Side-chain substitutions in a minibinder directed at a bacterial NifU domain

The target was a bacterial NIF system FeS cluster assembly NifU N-terminal domain-containing protein, possibly represented here by a single domain. Its site comprised a helix near the N-terminus, two cysteine-bearing loops and neighbouring helical segments, where hydrophobic side chains lay among basic ones.

Target sequence: MMLDGLYQEIILDHYKNPHGRGLRDPFDGEAHHVNPTCGDEITVRVNSDLSEISYDGLGCSISQASASVLHELLQGKDAASVAEIHHSFVELMQSRGQIEPDEEVLGDGIAFAGVAKFPARVKCALLPWMAFKDAAVRAGVDVGASPEVKA

Starting sequence of the 83-residue minibinder: QSKIERLAKLAYDKNQFPLLTILPVEIAQEIIDYAFETATKKQRKRLINNLKAEVKEYEAAGSDYEDELEMVRFLKEMIKKYQ

The predicted pose of the binder on its target:
């Protein structure tokens, strides 16, 4: 089976048929992030119980598809599940393509395994996820138990 | 071939072009060659600009990843071939 072809179609579908695009009111937290290298930008809104996540932005197909996957995976989940999924996606993007993603955790996010091989494109993929974490913190939700382990 | 025609349209849009650059270079080459073959004058200029922008993006990242170095080399070859 041609895994690269399947991943390409997943990314394209999310780009063309985005989930959760369109900023919604009311919200409890909002963050705006810009990738200074390529100029991609996103605004993410969340409410404190995570029942409503919305975004809008401008950018390449990779950042836009990533935002759509984020919405599909995180909308309506509890904070513990959100933290697990967020950590897993960030870990995949930082893996240099060396890890095999778990579809049960990441769903369509597994399509970004190929992006992880290209550090220039990792920034595009992570932009919505960093903006979401910032917006969630502003909404009083702890989704950022990221283990920073120092030797 | 019909798949190549659909994907070639991505080449003319700066926001969609990066999706081609994460494909195997053999496939990306087939698509980009087709895009140049069928491009209008404006589309050709956009495609050249998109290629150059991607080279700049990848070089700014400063990666020594083999896949990224291969892609940069490929993109430069396409610029040389068609500009």
């Amino acid at each position: 089976m041609m895994l690269d072809g399947l991943y390409q179609e997943i990314i394209l579908d999310h780009y063309k048929n985005p989930h959760g695009r369109g900023l919604r009111d009311p919200f409890d937290g909002e963050a705006h992030h810009v990738n200074p290298t390529c100029g991609d930008e996103i605004t993410v809104r969340v409410n404190s119980d995570l029942s409503e996540i919305s975004y809008d932005g401008l950018g390449c197909s990779i950042s836009q598809a990533s935002a759509s996957v984020l919405h599909e995976l995180l909308q309506g989940k509890d904070a513990a599940s959100v933290a697990e999924i967020h950590h897993s996606f960030v870990e995949l993007m930082q893996s240099r393509g060396q890890i095999e993603p778990d579809e049960e955790v990441l769903g369509d996010g597994i399509a970004f395994a190929g992006v992880a091989k290209f550090p220039a494109r990792v920034k595009c993929a992570l932009l919505p996820w960093m903006a979401f974490k910032d917006a969630a913190v502003r909404a009083g939700v702890d989704v950022g138990a990221s283990p920073e382990v120092k030797a | 071939q019909s798949k190549i025609e659909r994907l070639a349209k991505l080449a003319y849009d700066k926001n969609q072009f990066p999706l081609l650059t994460i494909l195997p270079v053999e496939i990306a080459q087939e698509i980009i060659d087709y895009a140049f073959e069928t491009a209008t004058k404006k589309q050709r200029k956009r495609l050249i600009n998109n290629l150059k922008a991607e080279v700049k993006e990848y070089e700014a990242a400063g990666s020594d990843y083999e896949d990224e170095l291969e892609m940069v080399r490929f993109l430069k070859e396409m610029i040389k071939k068609y500009q």

All structures, and all verdicts on whether binding rose, fell or held steady, were computed rather than measured. Each design was made from the template, meaning the best design so far, and compared with it.

The first design combined L7M in helix 1 with A61L in helix 4 and was predicted to bind worse. Binder L7 had made no stable contact, whereas A61 had rested against target A120. Leucine may have been too bulky there, but the complex could not be modelled reliably, and neither substitution was tested alone.

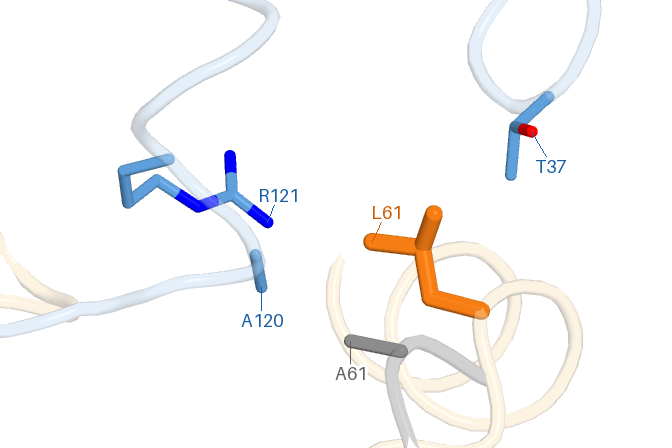
Binder substitution A61L, with the old side chain in gray, the new one in orange and target T37, A120 and R121 in blue. Dashes in these pictures mark polar contacts in a single prediction; the text follows the consensus of the predictions, so the two can differ.

With I22T in helix 2, computed binding went down. The isoleucine had packed against target F118, and the smaller, more polar threonine would offer that ring less hydrophobic surface. No dependable pose emerged to confirm this reading, which applied only to this template.

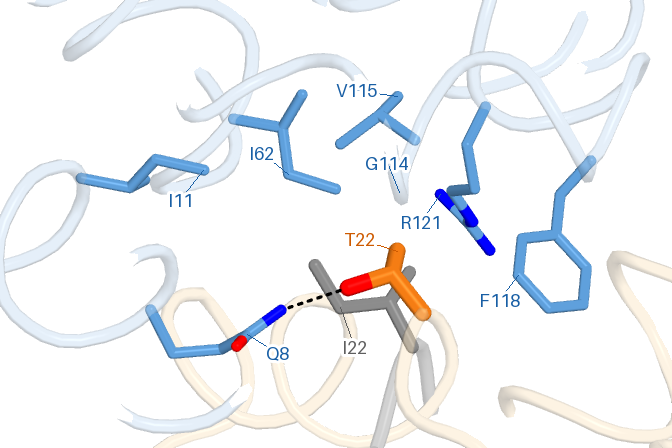
Binder substitution I22T among target Q8, I11, I62, V115, F118 and R121.

E68R, in helix 5, brought a large predicted loss. The glutamate had lain against target F118 and P119 and accepted a hydrogen bond from the backbone of A120. Arginine cannot serve as that acceptor and would bring positive charge to a basic region. Either effect may have mattered, although the new binding mode was uncertain.

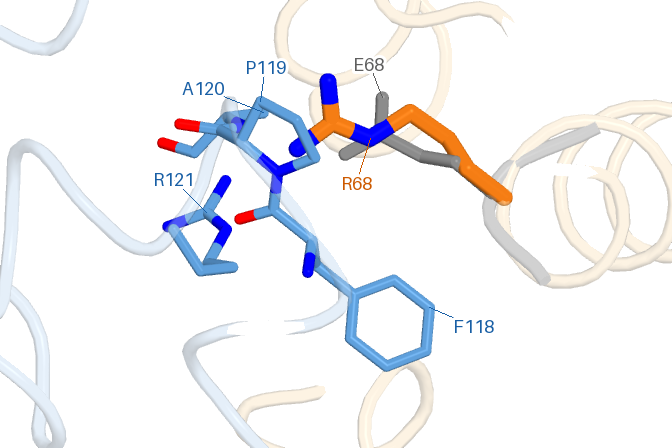
Binder substitution E68R, laid onto the earlier design's pose, with target F118, P119, A120 and R121.

Pairing L10V in helix 1 with P18Y in helix 2 gave a far poorer predicted binder. In the template, L10 met target L12 and P18 met target R121. Valine has a shorter reach than leucine, and tyrosine needs much more room than proline, but without a trustworthy model the loss could not be traced to either.

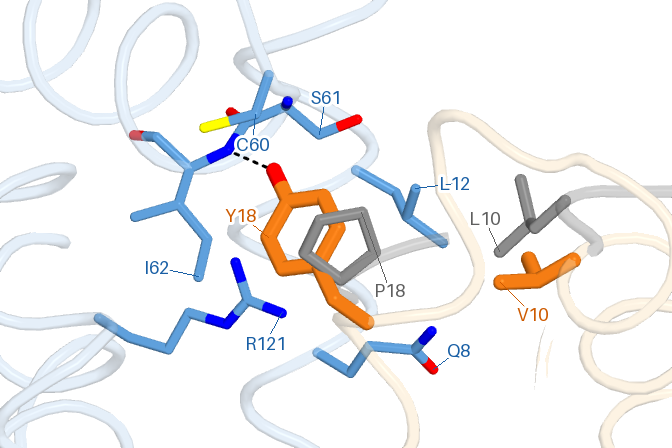
Binder substitutions P18Y and L10V with target Q8, L12, C60, S61, I62 and R121.

A design carrying L19Q in helix 2 and E68L was predicted to bind far worse. Binder L19 had packed against target I11 and L12 and made a backbone hydrogen bond to target Q8. The substitutions put a polar amide at this hydrophobic contact and removed the side-chain acceptor for target A120. Both were plausible liabilities, though the variant could not be placed with confidence.

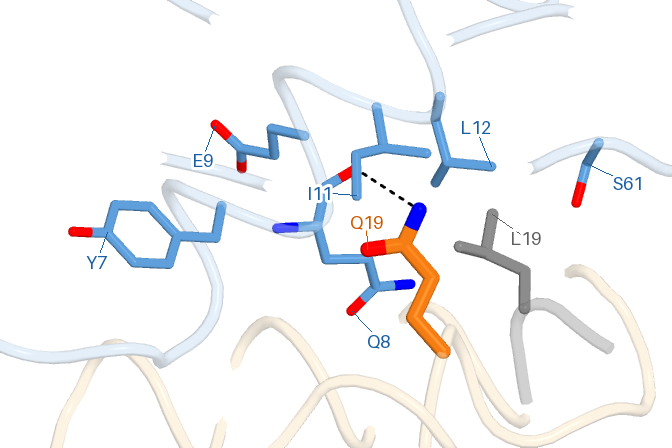
Binder substitution L19Q beside target Y7, Q8, E9, I11, L12 and S61.

Q16V, in helix 2, produced a predicted gain and was carried forward in the template. The glutamine had contacted target Y15, while valine contacted both Y15 and L12. These residues lay about one turn apart on the target's N-terminal helix, and a compact nonpolar side chain probably suited the hydrophobic surface they formed together.

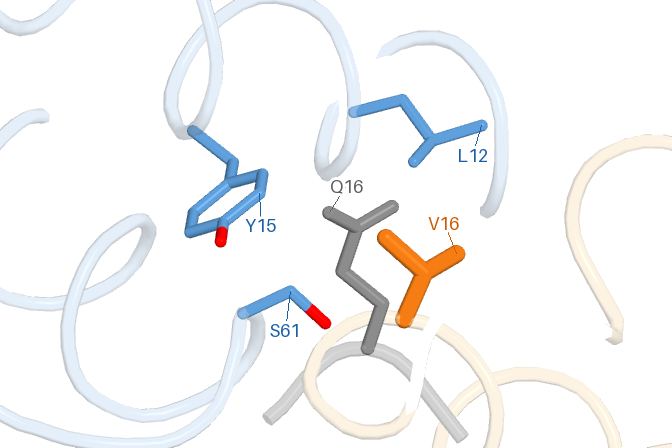
Binder substitution Q16V with target L12, Y15 and S61.

When K3E in helix 1 was combined with L19K, computed binding fell sharply. Binder K3 had only grazed target G5 and L6, whereas L19 sat among target I11, L12 and I62. The cost of burying a charge in that cluster made L19K the likelier cause, but it was not isolated and the pose was unreliable.

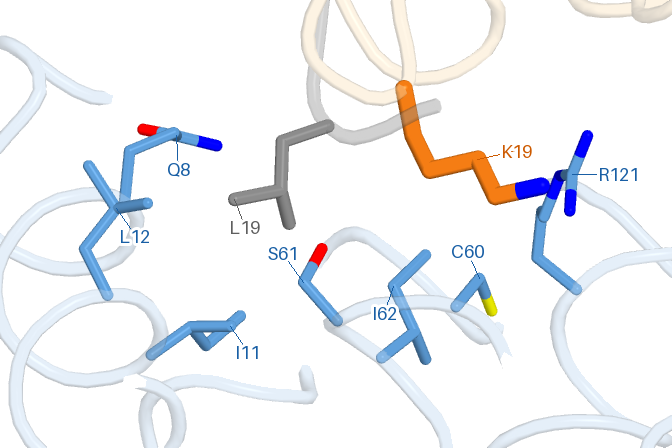
Binder substitution L19K, laid onto the earlier design's pose, with target Q8, I11, L12 and I62.

E57R, in helix 4, made a poorer predicted binder. The glutamate had brushed target T37, C38, A120 and R121. Arginine packed more fully against target C38 and R121, but this placed two positive charges close together, and their repulsion may have outweighed the added contact.

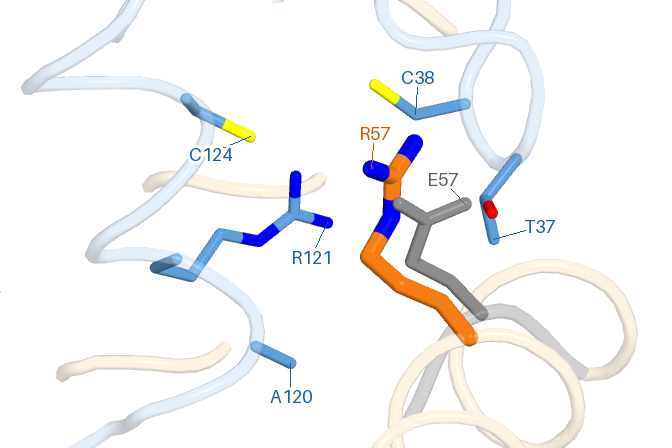
Binder substitution E57R near target T37, C38, A120, R121 and C124.

L10E and A61D together gave a large predicted gain, and both entered the template. Binder E10 kept the contact with target L12 and added a salt bridge to target K16. Similarly, D61 kept the contact with target A120, reached P119 and formed a salt bridge with K123. Binder I27 also came against target L3. Each acid thus appeared to pair with a target lysine without sacrificing packing, although their separate contributions were unknown.

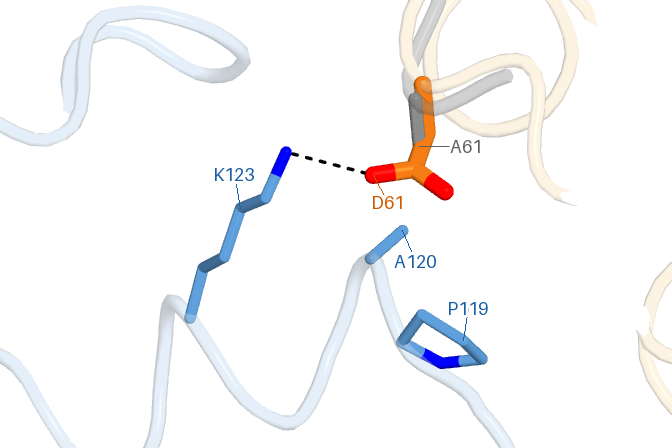
Binder substitution A61D with target P119, A120 and K123.

E57K left computed binding about the same and was not adopted. The glutamate in this template touched target C38, and lysine touched both C38 and the like-charged R121. Elsewhere, binder L23 gained target D4 while I27 lost target L3. Neither basic residue had helped at position 57, but charge alone did not explain why lysine was tolerated when arginine, on an earlier template, was not.

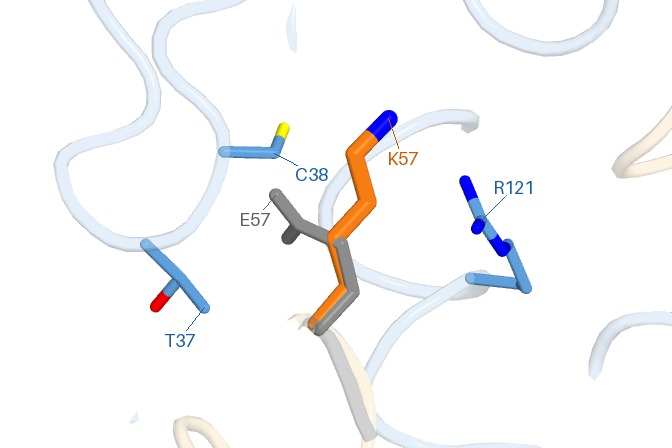
Binder substitution E57K near target T37, C38 and R121.

The design with I22T and E68Q was predicted to bind better and became the template. Threonine retained the isoleucine's contacts with target F118 and R121, added V115 and formed a hydrogen bond with Q8. Glutamine gave up target F118 but preserved the packing against P119 and the hydrogen bond to the A120 backbone, which an amide can accept as a carboxylate does. Binder I27 lost its contact with target L3. Because I22T alone had been unfavorable in the starting design, its effect may have depended on Q68 or on the intervening substitutions, and the gain could be assigned only to the pair.

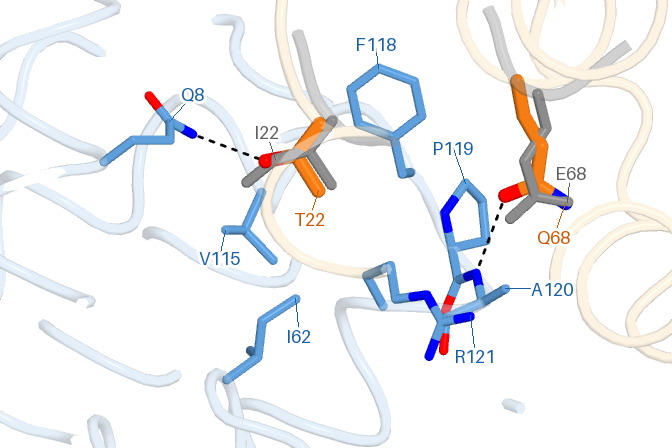
Binder substitutions I22T and E68Q with target Q8, V115, F118, P119, A120 and R121.

T21A in helix 2, together with D67P in helix 5, led to a large predicted loss. Binder T21 had lightly touched target F118 and R121, and alanine settled against F118. Proline only skimmed target K117 and F118, against which D67 had packed. Further away, binder N15 lost its contact with target C60 and its backbone-to-backbone hydrogen bond with S61, and binder E10 shifted its packing from target L12 to K16. New contacts of binder K14 with target Y15 and binder P18 with target I62 apparently did not compensate.

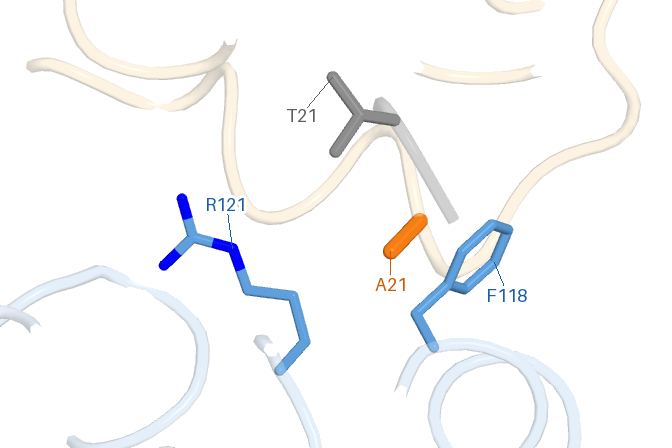
Binder substitution T21A beside target F118 and R121.

With D67P alone, predicted binding was essentially unchanged, and the template was retained. Contact from position 67 to target K117 and F118 again loosened, while binder L19 gained target L12, and binder Y65 gained target K117 and a hydrogen bond to the R96 backbone. The preceding loss therefore probably arose from T21A, either by itself or in combination with the proline.

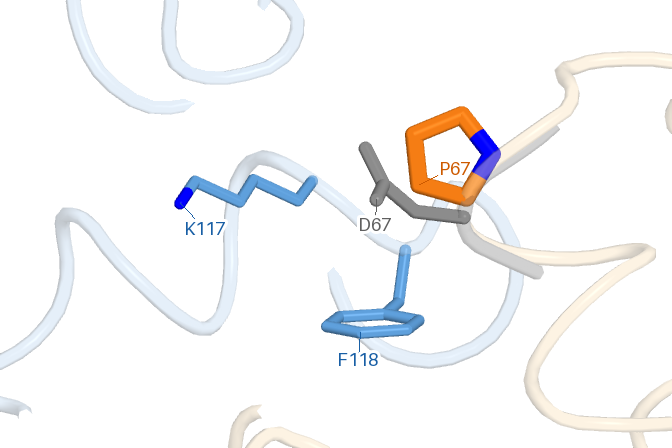
Binder substitution D67P beside target K117 and F118.

K3Y with D61E yielded a comparable predicted binder, and neither substitution was kept. Tyrosine packed against target G5 and E9, where lysine had merely brushed L6 and E9, and binder L19 gained target L12. The longer acid at position 61 still met target P119 and A120 but lost the salt bridge to K123. The added packing may have offset the missing ion pair.

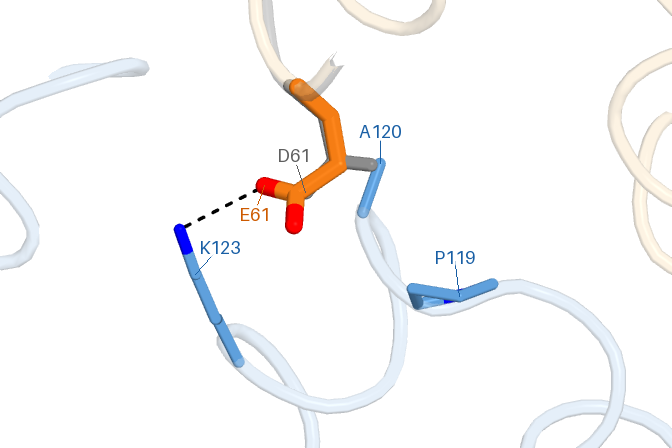
Binder substitution D61E with target P119, A120 and K123.

Combining L7M with the loop substitution L23F made no appreciable difference to computed binding, so the template stood. Position 7 remained marginal to the interface, while phenylalanine added target G5 to the leucine's contact with Q8. Binder L19 exchanged target I62 for L12, binder T22 gained a backbone hydrogen bond to target Q8 but lost R121, and binder D67 lost target F118. Contacts seemed to have been redistributed with little net benefit.

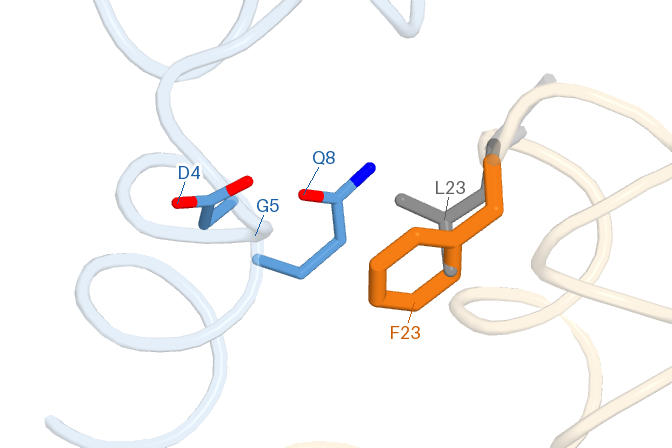
Binder substitution L23F near target D4, G5 and Q8.

Introducing T21I along with E54W in helix 4 lowered computed binding. Position 21 stayed in only light contact with target F118. Tryptophan lay against target R121 but could not reproduce the glutamate's salt bridge to it. Binder P18 and T22 also lost that arginine, and D61 lost target P119, although L19 gained target L12. Disruption around R121 was a plausible cause, but a contribution from T21I could not be excluded.

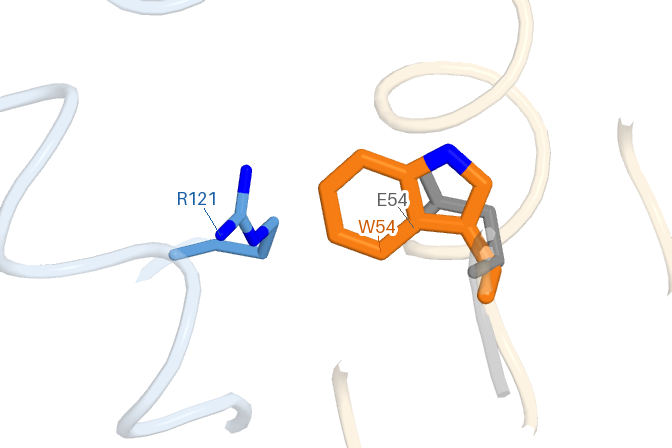
Binder substitution E54W beside target R121.

The design bearing L7V and L19V was predicted to bind worse. Position 7 lost its glancing contacts with target Q8, E9 and L12. Valine at position 19 still met target Q8 and I62 but no longer reached I11, and binder E10 lost target L12. The shorter side chains presumably covered the target's N-terminal helix less well, though their effects were not separated.

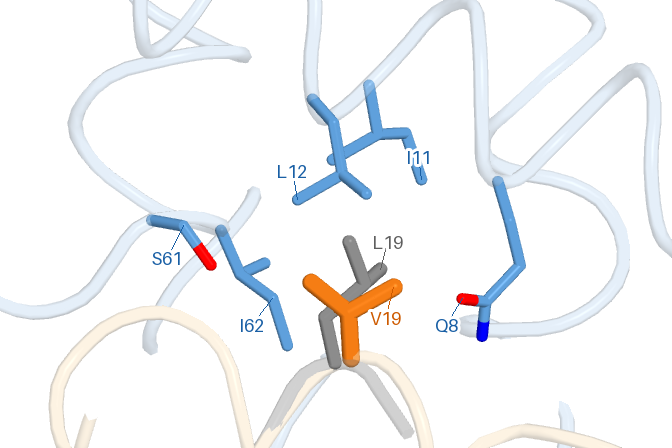
Binder substitution L19V among target Q8, I11, L12, S61 and I62.

The best design overall carried L10E, Q16V, I22T, A61D and E68Q. It was predicted to bind far better than the starting design, and its interface was modelled with confidence.

Final sequence: QSKIERLAKEAYDKNVFPLLTTLPVEIAQEIIDYAFETATKKQRKRLINNLKAEVKEYEADGSDYEDQLEMVRFLKEMIKKYQ

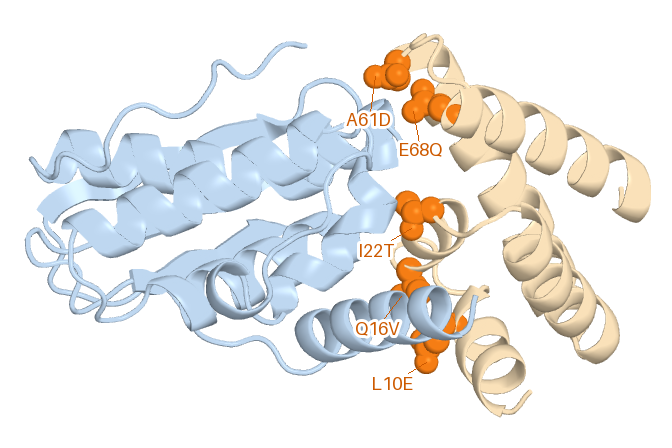
The whole final complex, with the target in pale blue, the binder in pale orange and the side chains that differ from the start as orange spheres.

Taken together, the predictions favored nonpolar packing flanked by acids matched to the target's basic residues. On binder helix 2, they favored a compact hydrophobic residue at position 16 against target L12 and Y15, and leucine at position 19 against target I11 and I62. Binder E10, E54 and D61 paired with target K16, R121 and K123, respectively, with aspartate forming a bridge at position 61 that glutamate did not. Binder N15 held the target backbone at S61, while Y58, Y65 and M71 covered the surface around target F118 and P119. Position 68 was best served by a side chain able to accept a hydrogen bond from target A120, and threonine at position 22, bonded to target Q8, was favored only in the later design that also carried Q68.

The predictions disfavored arginine at binder positions 57 and 68. They also went against designs with a polar, charged or shorter residue at position 19, a bulky one at 18, alanine at 21, tryptophan at 54, or leucine at 61 or 68, although these cautions rested on paired substitutions and were correspondingly less certain.